# Substitutions in a minibinder against a GreA/GreB domain protein

The target is the transcription elongation factor GreA/GreB C-terminal domain-containing protein from Devosia sp.

Target sequence: MHGHHPTVITTSDHDRLQGMMCTMIGARTPFASLLRHKLGSAVVMLPTDIGPDVVTAGRRVRFKLDGDRSEEQVVTWEPQVPGEDESLSLWVPRGLALLGLSIGQSISYTTSTQQTELVEIECVFSDDDAWLLPGPLGESADSRDAEPAVSEHQAADSTLHT

Starting binder sequence: SVPRSVEFFRLMAETEDDPELPELIDALARAGTPEEREAIYEKLRALLPFQFAAMSKARIARIERELLGR

Modelled complex:
């Protein structure tokens, strides 16, 4: 039930999704089903053509889980590291579900425990946000380099829900 | 640590379609020495080429240090 918006994906992420699919051809798992949906609805763009509101690998994303609480994680092609809350791997259902969505879009997916979850994109932090100057170090996590953590000005204003 | 590295592989196996992966990971968890883990690790690495290609050299080195004593 995921056909109401395209998955907007960079060329490099699309190549990686195709590689991932090669390891699962014929698989009947919920993850493989979600992957086929992402590839089947993919709109592939050069990185320069993708807007800052789209979830791509490497971007930090704030999303709401089941209408309840928000999570904020960096989406990555690295495998999921147990116990680490900073990153969300594209090799797990939640990470794959977020890929290619824009702010305000949502998707339902099945977890590895066969439960359905709904995520909705609240914020995407991209390289374009790096032009916004964060506060001094000790203010924001971005002073060390241009990572997705350059988001402190938006974090300081995150008390306002939209 | 060995338990954290084993859990790392278990998460990878949850979305893979290869039944050999869960068996190897269980064997990895049961192995008591770095030598026993080495043979299993090499098989795991061969079955997960895309995931390993996505990892940094530092992360791979940490896993190998934890599992193999390297």
């Amino acid at each position: 039930m995921h056909g109401h918006h395209p998955t907007v994906i960079t060329t490099s992420d699309h190549d990686r999704l195709q590689g991932m699919m090669c390891t699962m051809i014929g698989a009947r798992t919920p993850f493989a089903s979600l992957l086929r949906h992402k590839l089947g609805s993919a709109v592939v763009m050069l990185p320069t053509d993708i807007g800052p509101d789209v979830v791509t690998a490497g971007r930090r994303v704030r999303f709401k889980l089941d209408g309840d609480r928000s999570e904020e994680q960096v989406v990555t092609w690295e495998p999921q590291v147990p116990g680490e809350d900073e990153s969300l791997s594209l090799w797990v259902p939640r990470g794959l579900a977020l890929l290619g969505l824009s702010i305000g879009q949502s998707i339902s997916y099945t977890t590895s425990t066969q439960q359905t979850e709904l995520v909705e994109i609240e914020c995407v932090f991209s390289d374009d946000d790096a032009w916004l100057l964060p506060g001094p170090l000790g203010e924001s996590a971005d002073s060390r380099d241009a990572e997705p953590a350059v988001s402190e000005h938006q974090a300081a204003d995150s008390t306002l829900h939209t | 640590s060995v338990p954290r590295s084993v859990e790392f592989f278990r998460l990878m196996a949850e979305t893979e379609d290869d039944p050999e992966l869960p068996e190897l990971i269980d064997a990895l968890a049961r192995a008591g020495t770095p030598e026993e883990r080495e043979a299993i690790y090499e098989k795991l690495r061969a079955l997960l080429p895309f995931q390993f290609a996505a990892m940094s050299k530092a992360r791979i080195a940490r896993i190998e240090r934890e599992l193999l004593g390297r």

Every structure and every verdict on binding here comes from prediction, not measurement.

1. The binder with Glu14 to Arg and Phe50 to Tyr is predicted to underperform the starting design. Originally, Glu14 hydrogen-bonds to target Ser112, and Phe50 lies against target Gly19, Thr23 and Trp91. The variant cannot be placed reliably on the target. The reversed charge or the added hydroxyl, which is costly to bury without a partner, could be responsible, and neither substitution is kept.

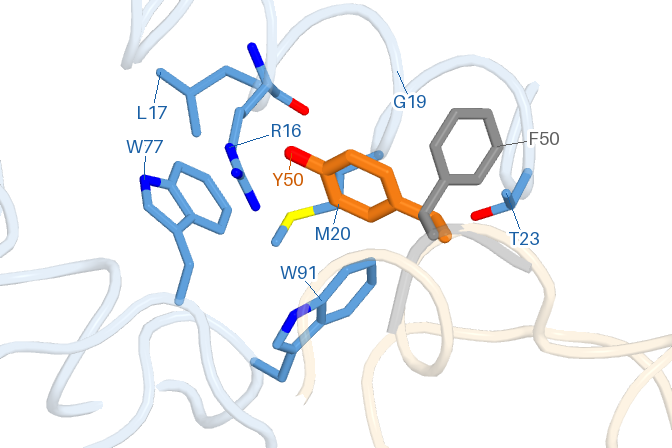
Phe50 to Tyr is overlaid on the earlier pose, with the old side chain gray, the new one orange and target residues, including Gly19, Thr23 and Trp91, blue. Dashes in these pictures mark polar contacts in a single prediction; the discussion ignores those that don't recur across predictions.

2. With Gln51 to Met alone, predicted affinity is lower than that of the starting design. Gln51, in helix 4, rests on target Pro79 and Trp91. Methionine would seem to suit these rings, yet no dependable binding mode emerges, and the contacts do not explain why. Gln51 stays.

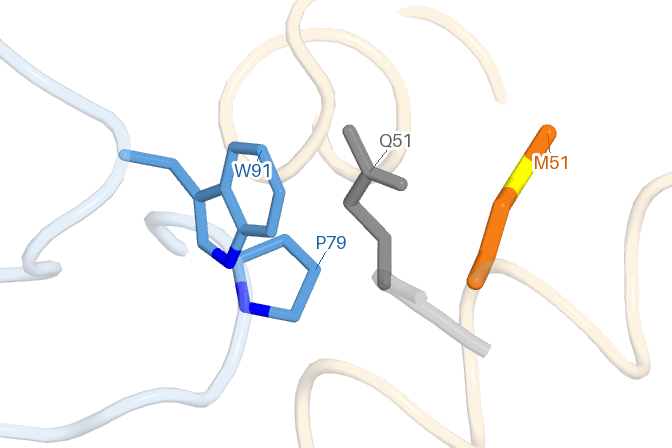
Gln51 to Met is overlaid on the earlier pose beside target Pro79 and Trp91.

3. The variant with Leu11 to Glu, Glu14 to Trp and Arg59 to Gln is expected to bind less tightly than the starting design, which is retained. Leu11 in helix 1 had covered target Gln80 and Pro82, and Arg59 in helix 5 had formed a salt bridge with target Glu78. The new pose is uncertain. Charge at a packing position, bulk beside target Ser112 and loss of the ion pair are all plausible costs.

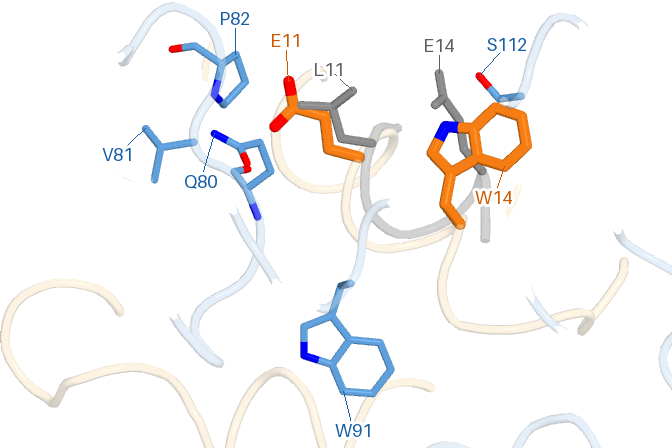
Glu14 to Trp and Leu11 to Glu are overlaid on the earlier pose near target Gln80, Pro82 and Ser112.

4. The binder bearing Thr15 to Asn holds the modelled target about as well as the starting design. Thr15, in helix 1, touches target Phe31 and Trp91. Asparagine keeps the Phe31 contact and trades packing on Trp91 for a hydrogen bond to its backbone. The exchange appears even and is not adopted.

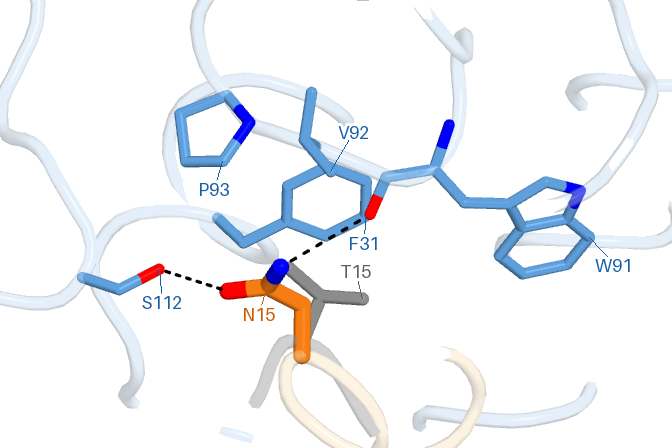
Thr15 to Asn is shown with target Phe31 and Trp91.

5. The combination of Arg4 to Ser, Pro34 to Val and Ala54 to Phe merits attention because it improves predicted binding. In helix 4, Ala54 reached only target Trp77, whereas phenylalanine also meets target Arg16 and Trp91, whose flat side-chain groups suit an aromatic ring. Ser4 gives up a hydrogen bond to the backbone of target Pro82, and position 34 makes no lasting contact before or after. The binder also loses the Glu14 hydrogen bond, the Arg59 salt bridge and the contact of Gln51 with target Pro79. The new ring probably outweighs these losses, though it is not tested alone. This becomes the best design so far.

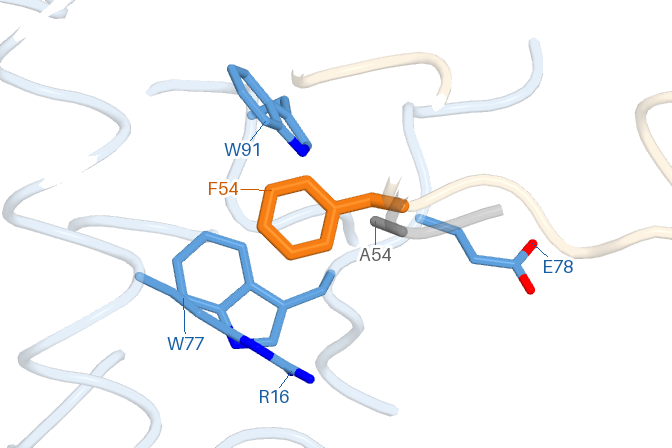
Ala54 to Phe is shown with target Arg16, Trp77 and Trp91.

6. Arg59 to Met is classed by prediction as affinity-reducing relative to the best design so far. Here arginine only grazes target Glu78 and Val81, and methionine retains just the faint Val81 contact. A positive charge near Glu78 may therefore help even without a steady salt bridge. Arg59 stays.

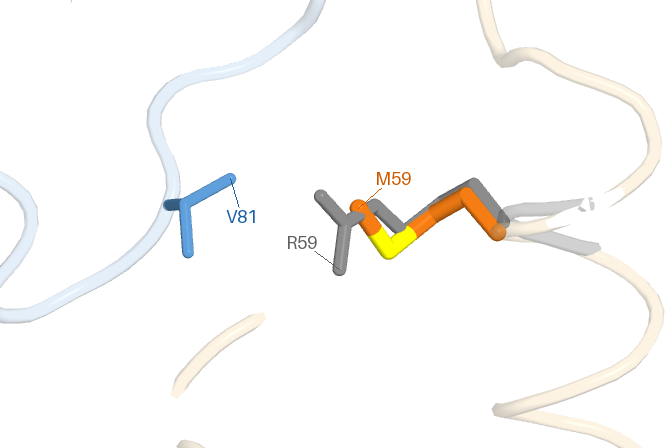
Arg59 to Met is shown near target Val81, with the old binder overlaid on the new pose.

7. The binder with Met12 to Leu and Met55 to Glu is predicted to fall far short of the best design so far. Both methionines, one in helix 1 and one in a loop, had pressed against target Pro79. The variant finds no reliable pose and is dropped. A carboxylate is probably a poor neighbour for the nonpolar proline ring, although branched leucine may also fit badly.

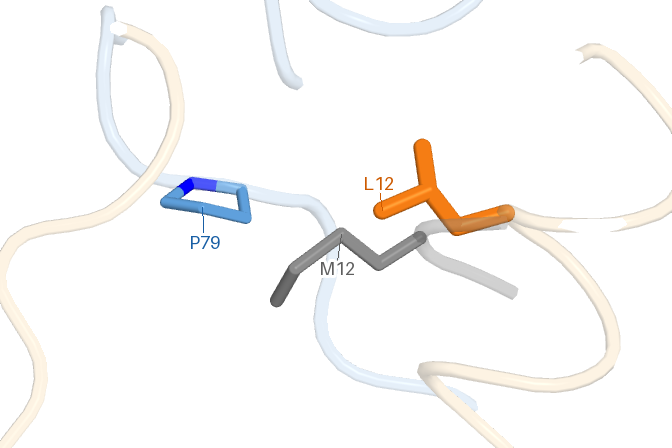
Met12 to Leu is overlaid on the earlier pose beside target Pro79.

8. With Pro3 to Ser, Phe50 to Pro and Gln51 to Val, computed affinity is far lower than that of the best design so far. Beforehand, Pro3 has no stable partner, Phe50 touches target Thr23, and Gln51 touches target Trp91. The variant's placement is unresolved, and it is discarded. Proline removes the aromatic ring and valine is a poor helix former, so both the packing and the shape of helix 4 may suffer.

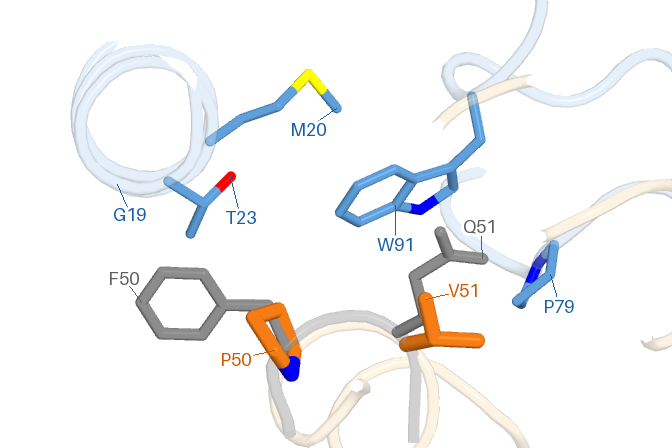
Phe50 to Pro and Gln51 to Val are overlaid on the earlier pose near target Thr23, Pro79 and Trp91.

9. The variant with Glu16 to Tyr and Gln51 to Met is expected to bind far more tightly than the best design so far. Glu16, in the loop after helix 1, only brushed target Trp91. Tyrosine lies against target Thr23 and Met24 and hydrogen-bonds to Thr23, suiting a partly polar surface. Met51 keeps the contact with target Trp91 and adds Pro79, while binder Met12, Glu14 and Thr15 gain contacts with target Gln80, Ser112 and Thr29, respectively. Since Met51 alone is unfavourable in step 2, either tyrosine supplies the gain or methionine's value depends on its neighbours. Both substitutions are carried forward.

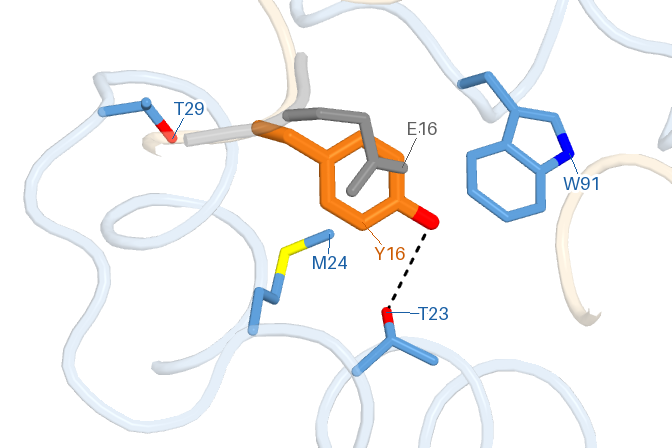
Glu16 to Tyr is shown with target Thr23, Met24, Thr29 and Trp91.

10. The binder bearing Glu7 to Met, Phe50 to Met and Phe54 to Ser is predicted to grip the target less well than the best design so far. Position 7 still touches target Pro82, but Met50 loses target Met20, and Ser54 loses target Arg16 and Trp77. The aromatic rings of helix 4 seem to cover surface that their replacements cannot. None of the substitutions is kept.

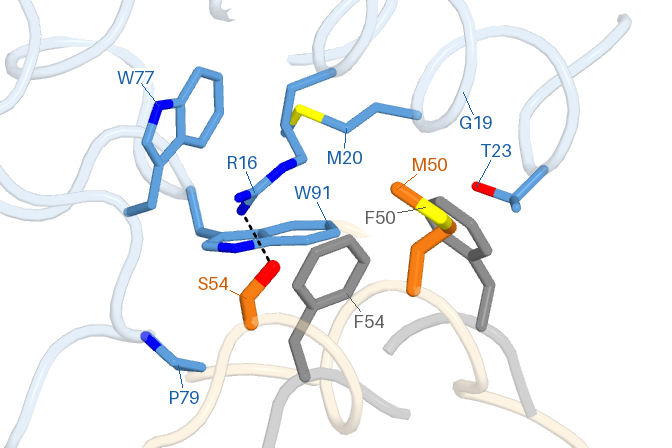
Phe50 to Met and Phe54 to Ser are shown with target Arg16, Met20, Trp77 and Trp91.

11. Phe8 to Gln deserves a look because it strengthens computed binding over the best design so far. In helix 1, phenylalanine spanned target Pro79, Gln80 and Pro82, whereas glutamine touches only Pro82. Binder Met12, Thr15 and Asp17 also shed contacts. In return, Pro3 settles on target Val81 and Pro82, and Arg59 hydrogen-bonds to the backbone of target Gln80. Removing the ring may let other binder residues fit this target loop more closely. Gln8 is carried forward.

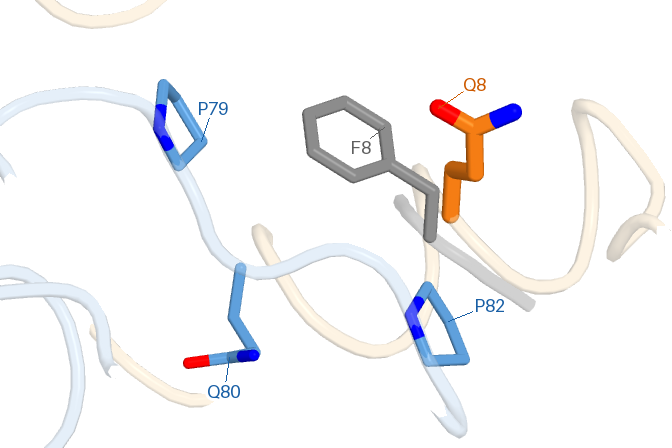
Phe8 to Gln is shown with target Pro79, Gln80 and Pro82.

12. Glu7 to Ile, Phe54 to Lys and Ser56 to Asn are together predicted to be strongly affinity-reducing, so the best design so far stands. Glu7 and Ser56 had only skimmed target Pro82 and Glu78, respectively, while Phe54 sat against target Arg16, Trp77 and Trp91. No trustworthy pose is found. Lysine is the likeliest cause, since it removes the ring and brings a like charge toward Arg16.

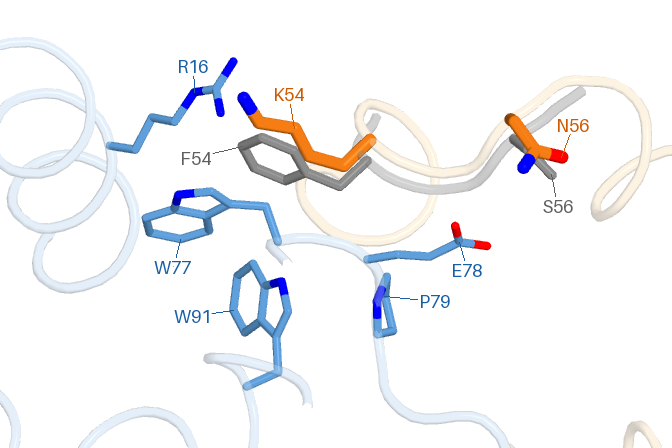
Phe54 to Lys and Ser56 to Asn are overlaid on the earlier pose near target Arg16, Trp77, Glu78 and Trp91.

13. The binder with Thr15 to Ser underperforms the best design so far in prediction. Serine preserves the contacts with target Phe31 and the Trp91 backbone, and its own backbone hydrogen-bonds to target Thr29. Binder Glu7 and Asp17 gain contacts, but Pro3 leaves target Val81 and Pro82. Threonine's methyl group may help seat the helix, though the local contacts do not explain the decline. Thr15 stays.

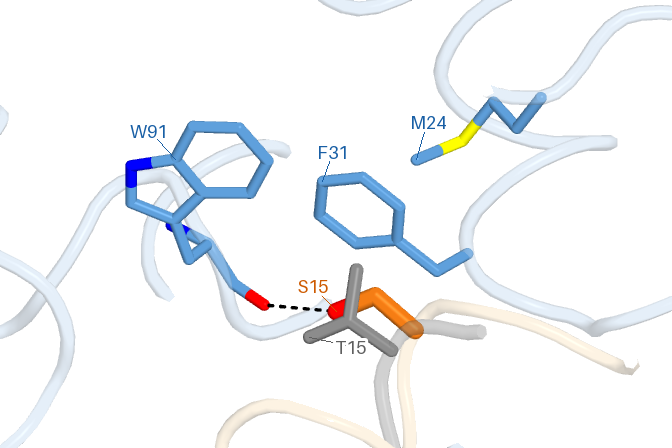
Thr15 to Ser is shown with target Met24, Phe31 and Trp91.

14. With Tyr16 to Asn, Asp17 to Gln and Arg59 to Lys, modelled affinity is far below that of the best design so far. Asn16 loses hold of target Thr23 and Met24, while Gln17 still touches target Thr29. Lys59 keeps the salt bridge to target Glu78 but lacks arginine's hydrogen bonds to the backbone of target Pro79 and Gln80. Binder Pro3 and Met51 also lose packing. The missing ring and guanidinium group may both matter, and the variant is set aside.

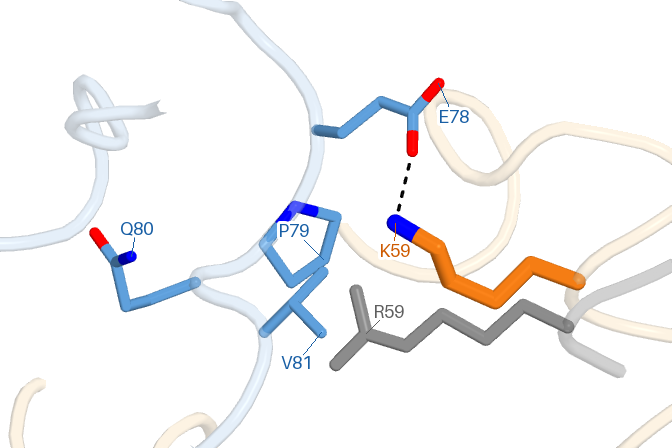
Arg59 to Lys is shown with target Glu78, Pro79, Gln80 and Val81.

15. The variant with Tyr16 to His and Met51 to Ala is expected to bind far less tightly than the best design so far. Histidine touches target Trp91 instead of Thr23 and Met24, and alanine reaches Trp91 but not target Pro79. Binder Pro3 loses its packing and Thr15 its hydrogen bond. Both replacements seem too small to cover the same surface, and neither is kept.

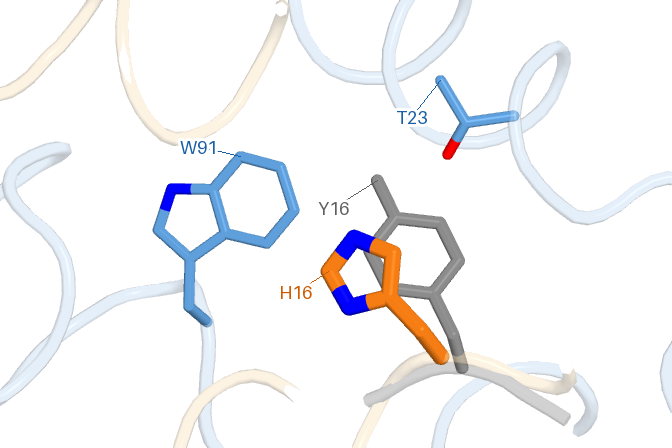
Tyr16 to His is shown near target Thr23 and Trp91, with the old binder overlaid on the new pose.

16. The binder bearing Ser56 to Arg is predicted to hold the target about as well as the best design so far. The loop serine scarcely met target Glu78. Arginine forms a salt bridge with it, hydrogen-bonds to it through its own backbone and also touches target Asp145. The cost of desolvating and ordering a long charged side chain may cancel these gains. Ser56 stays.

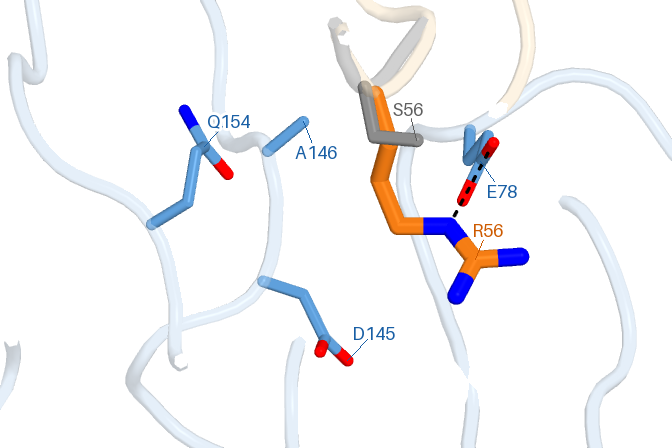
Ser56 to Arg is shown near target Glu78 and Asp145, with the old binder overlaid on the new pose.

17. The set of Gln8 to Arg, Ser56 to Arg and Arg59 to Pro merits attention because it impairs predicted binding against the best design so far. The pose shifts, Arg8 touches target Val81 and Pro82, and binder Pro3 loses both. Arg56 pairs with target Glu78, but Pro59 forms neither the old salt bridge nor the hydrogen bonds to the target backbone, and it may distort helix 5. Relocating the salt bridge apparently does not compensate, and the variant is dropped.

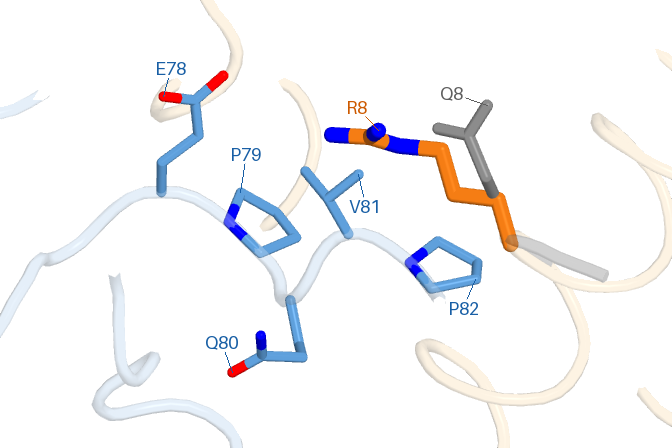
Gln8 to Arg is shown with the target loop from Glu78 to Pro82.

18. Leu48 to Phe with Met51 to Gln is classed by prediction as strongly affinity-reducing, leaving the best design so far unchanged. Leu48, in a loop, had no persistent target contact, whereas Met51 bridged target Pro79 and Trp91. The variant has no reliable pose. Methionine may now be preferable to glutamine, unlike in step 2, but the larger Phe48 could instead disturb the binder itself.

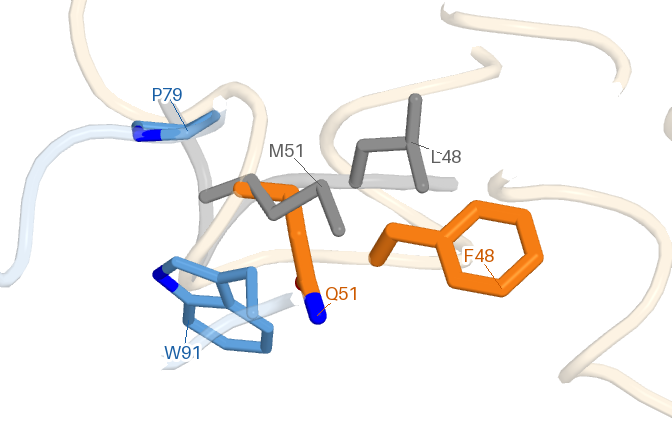
Met51 to Gln and Leu48 to Phe are overlaid on the earlier pose with target Pro79 and Trp91.

19. The binder with Met12 to Pro and Arg59 to Met is predicted to trail the best design so far by a wide margin. In a shifted pose, Pro12 leaves target Pro79 and only skims target Val92, Pro93 and Ser112. Met59 touches target Glu78 without arginine's polar bonds, binder Gln8 moves toward target Pro79, and Pro3 disengages. Proline probably disrupts helix 1, compounding a substitution already unfavourable in step 6. Neither is kept.

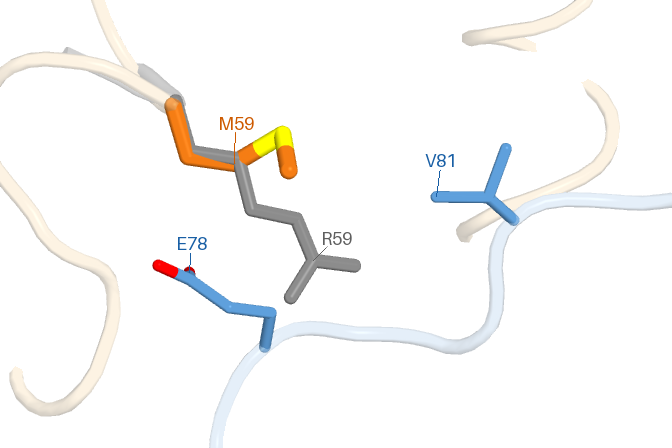
Arg59 to Met is shown near target Glu78 and Val81, with the old binder overlaid on the new pose.

The best design overall comes from step 11 and is predicted to bind far better than the start, with a confidently modelled interface. It carries Arg4 to Ser, Phe8 to Gln, Glu16 to Tyr, Pro34 to Val, Gln51 to Met and Ala54 to Phe.

Final binder sequence: SVPSSVEQFRLMAETYDDPELPELIDALARAGTVEEREAIYEKLRALLPFMFAFMSKARIARIERELLGR

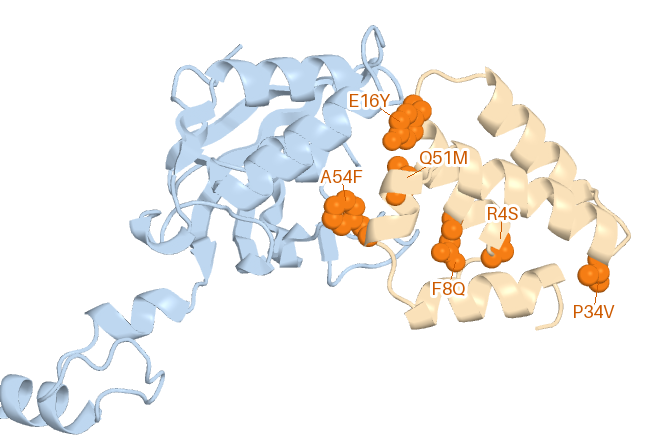
The final complex shows the target in pale blue and the binder in pale orange, with side chains that differ from the start as orange spheres.

Against this target, the predictions favour large aromatic side chains on the surface around target Thr23 and Trp91. Binder Phe54 covers target Arg16, Trp77 and Trp91, Phe50 covers target Gly19, Met20, Thr23 and Trp91, and Tyr16 combines packing on target Thr23 and Met24 with a hydrogen bond. Flexible nonpolar methionines at binder positions 12, 51 and 55 surround target Pro79, although Met51 appears in a favoured design only alongside Tyr16 and Phe54. These preferences are inferred mostly from combined substitutions.

Single substitutions show that the predictions prefer glutamine to phenylalanine at binder position 8, threonine to serine at 15, and arginine to methionine at 59. That arginine engages both target Glu78 and the adjoining backbone, while binder Pro3, Gln8 and Leu11 gather around target Pro82. The predictions disfavour designs that shrink the aromatic residues at 16, 50 and 54, place charge at packing positions 11, 54 or 55, or put proline into the contacting helices. An extra salt bridge from position 56 brings no predicted gain.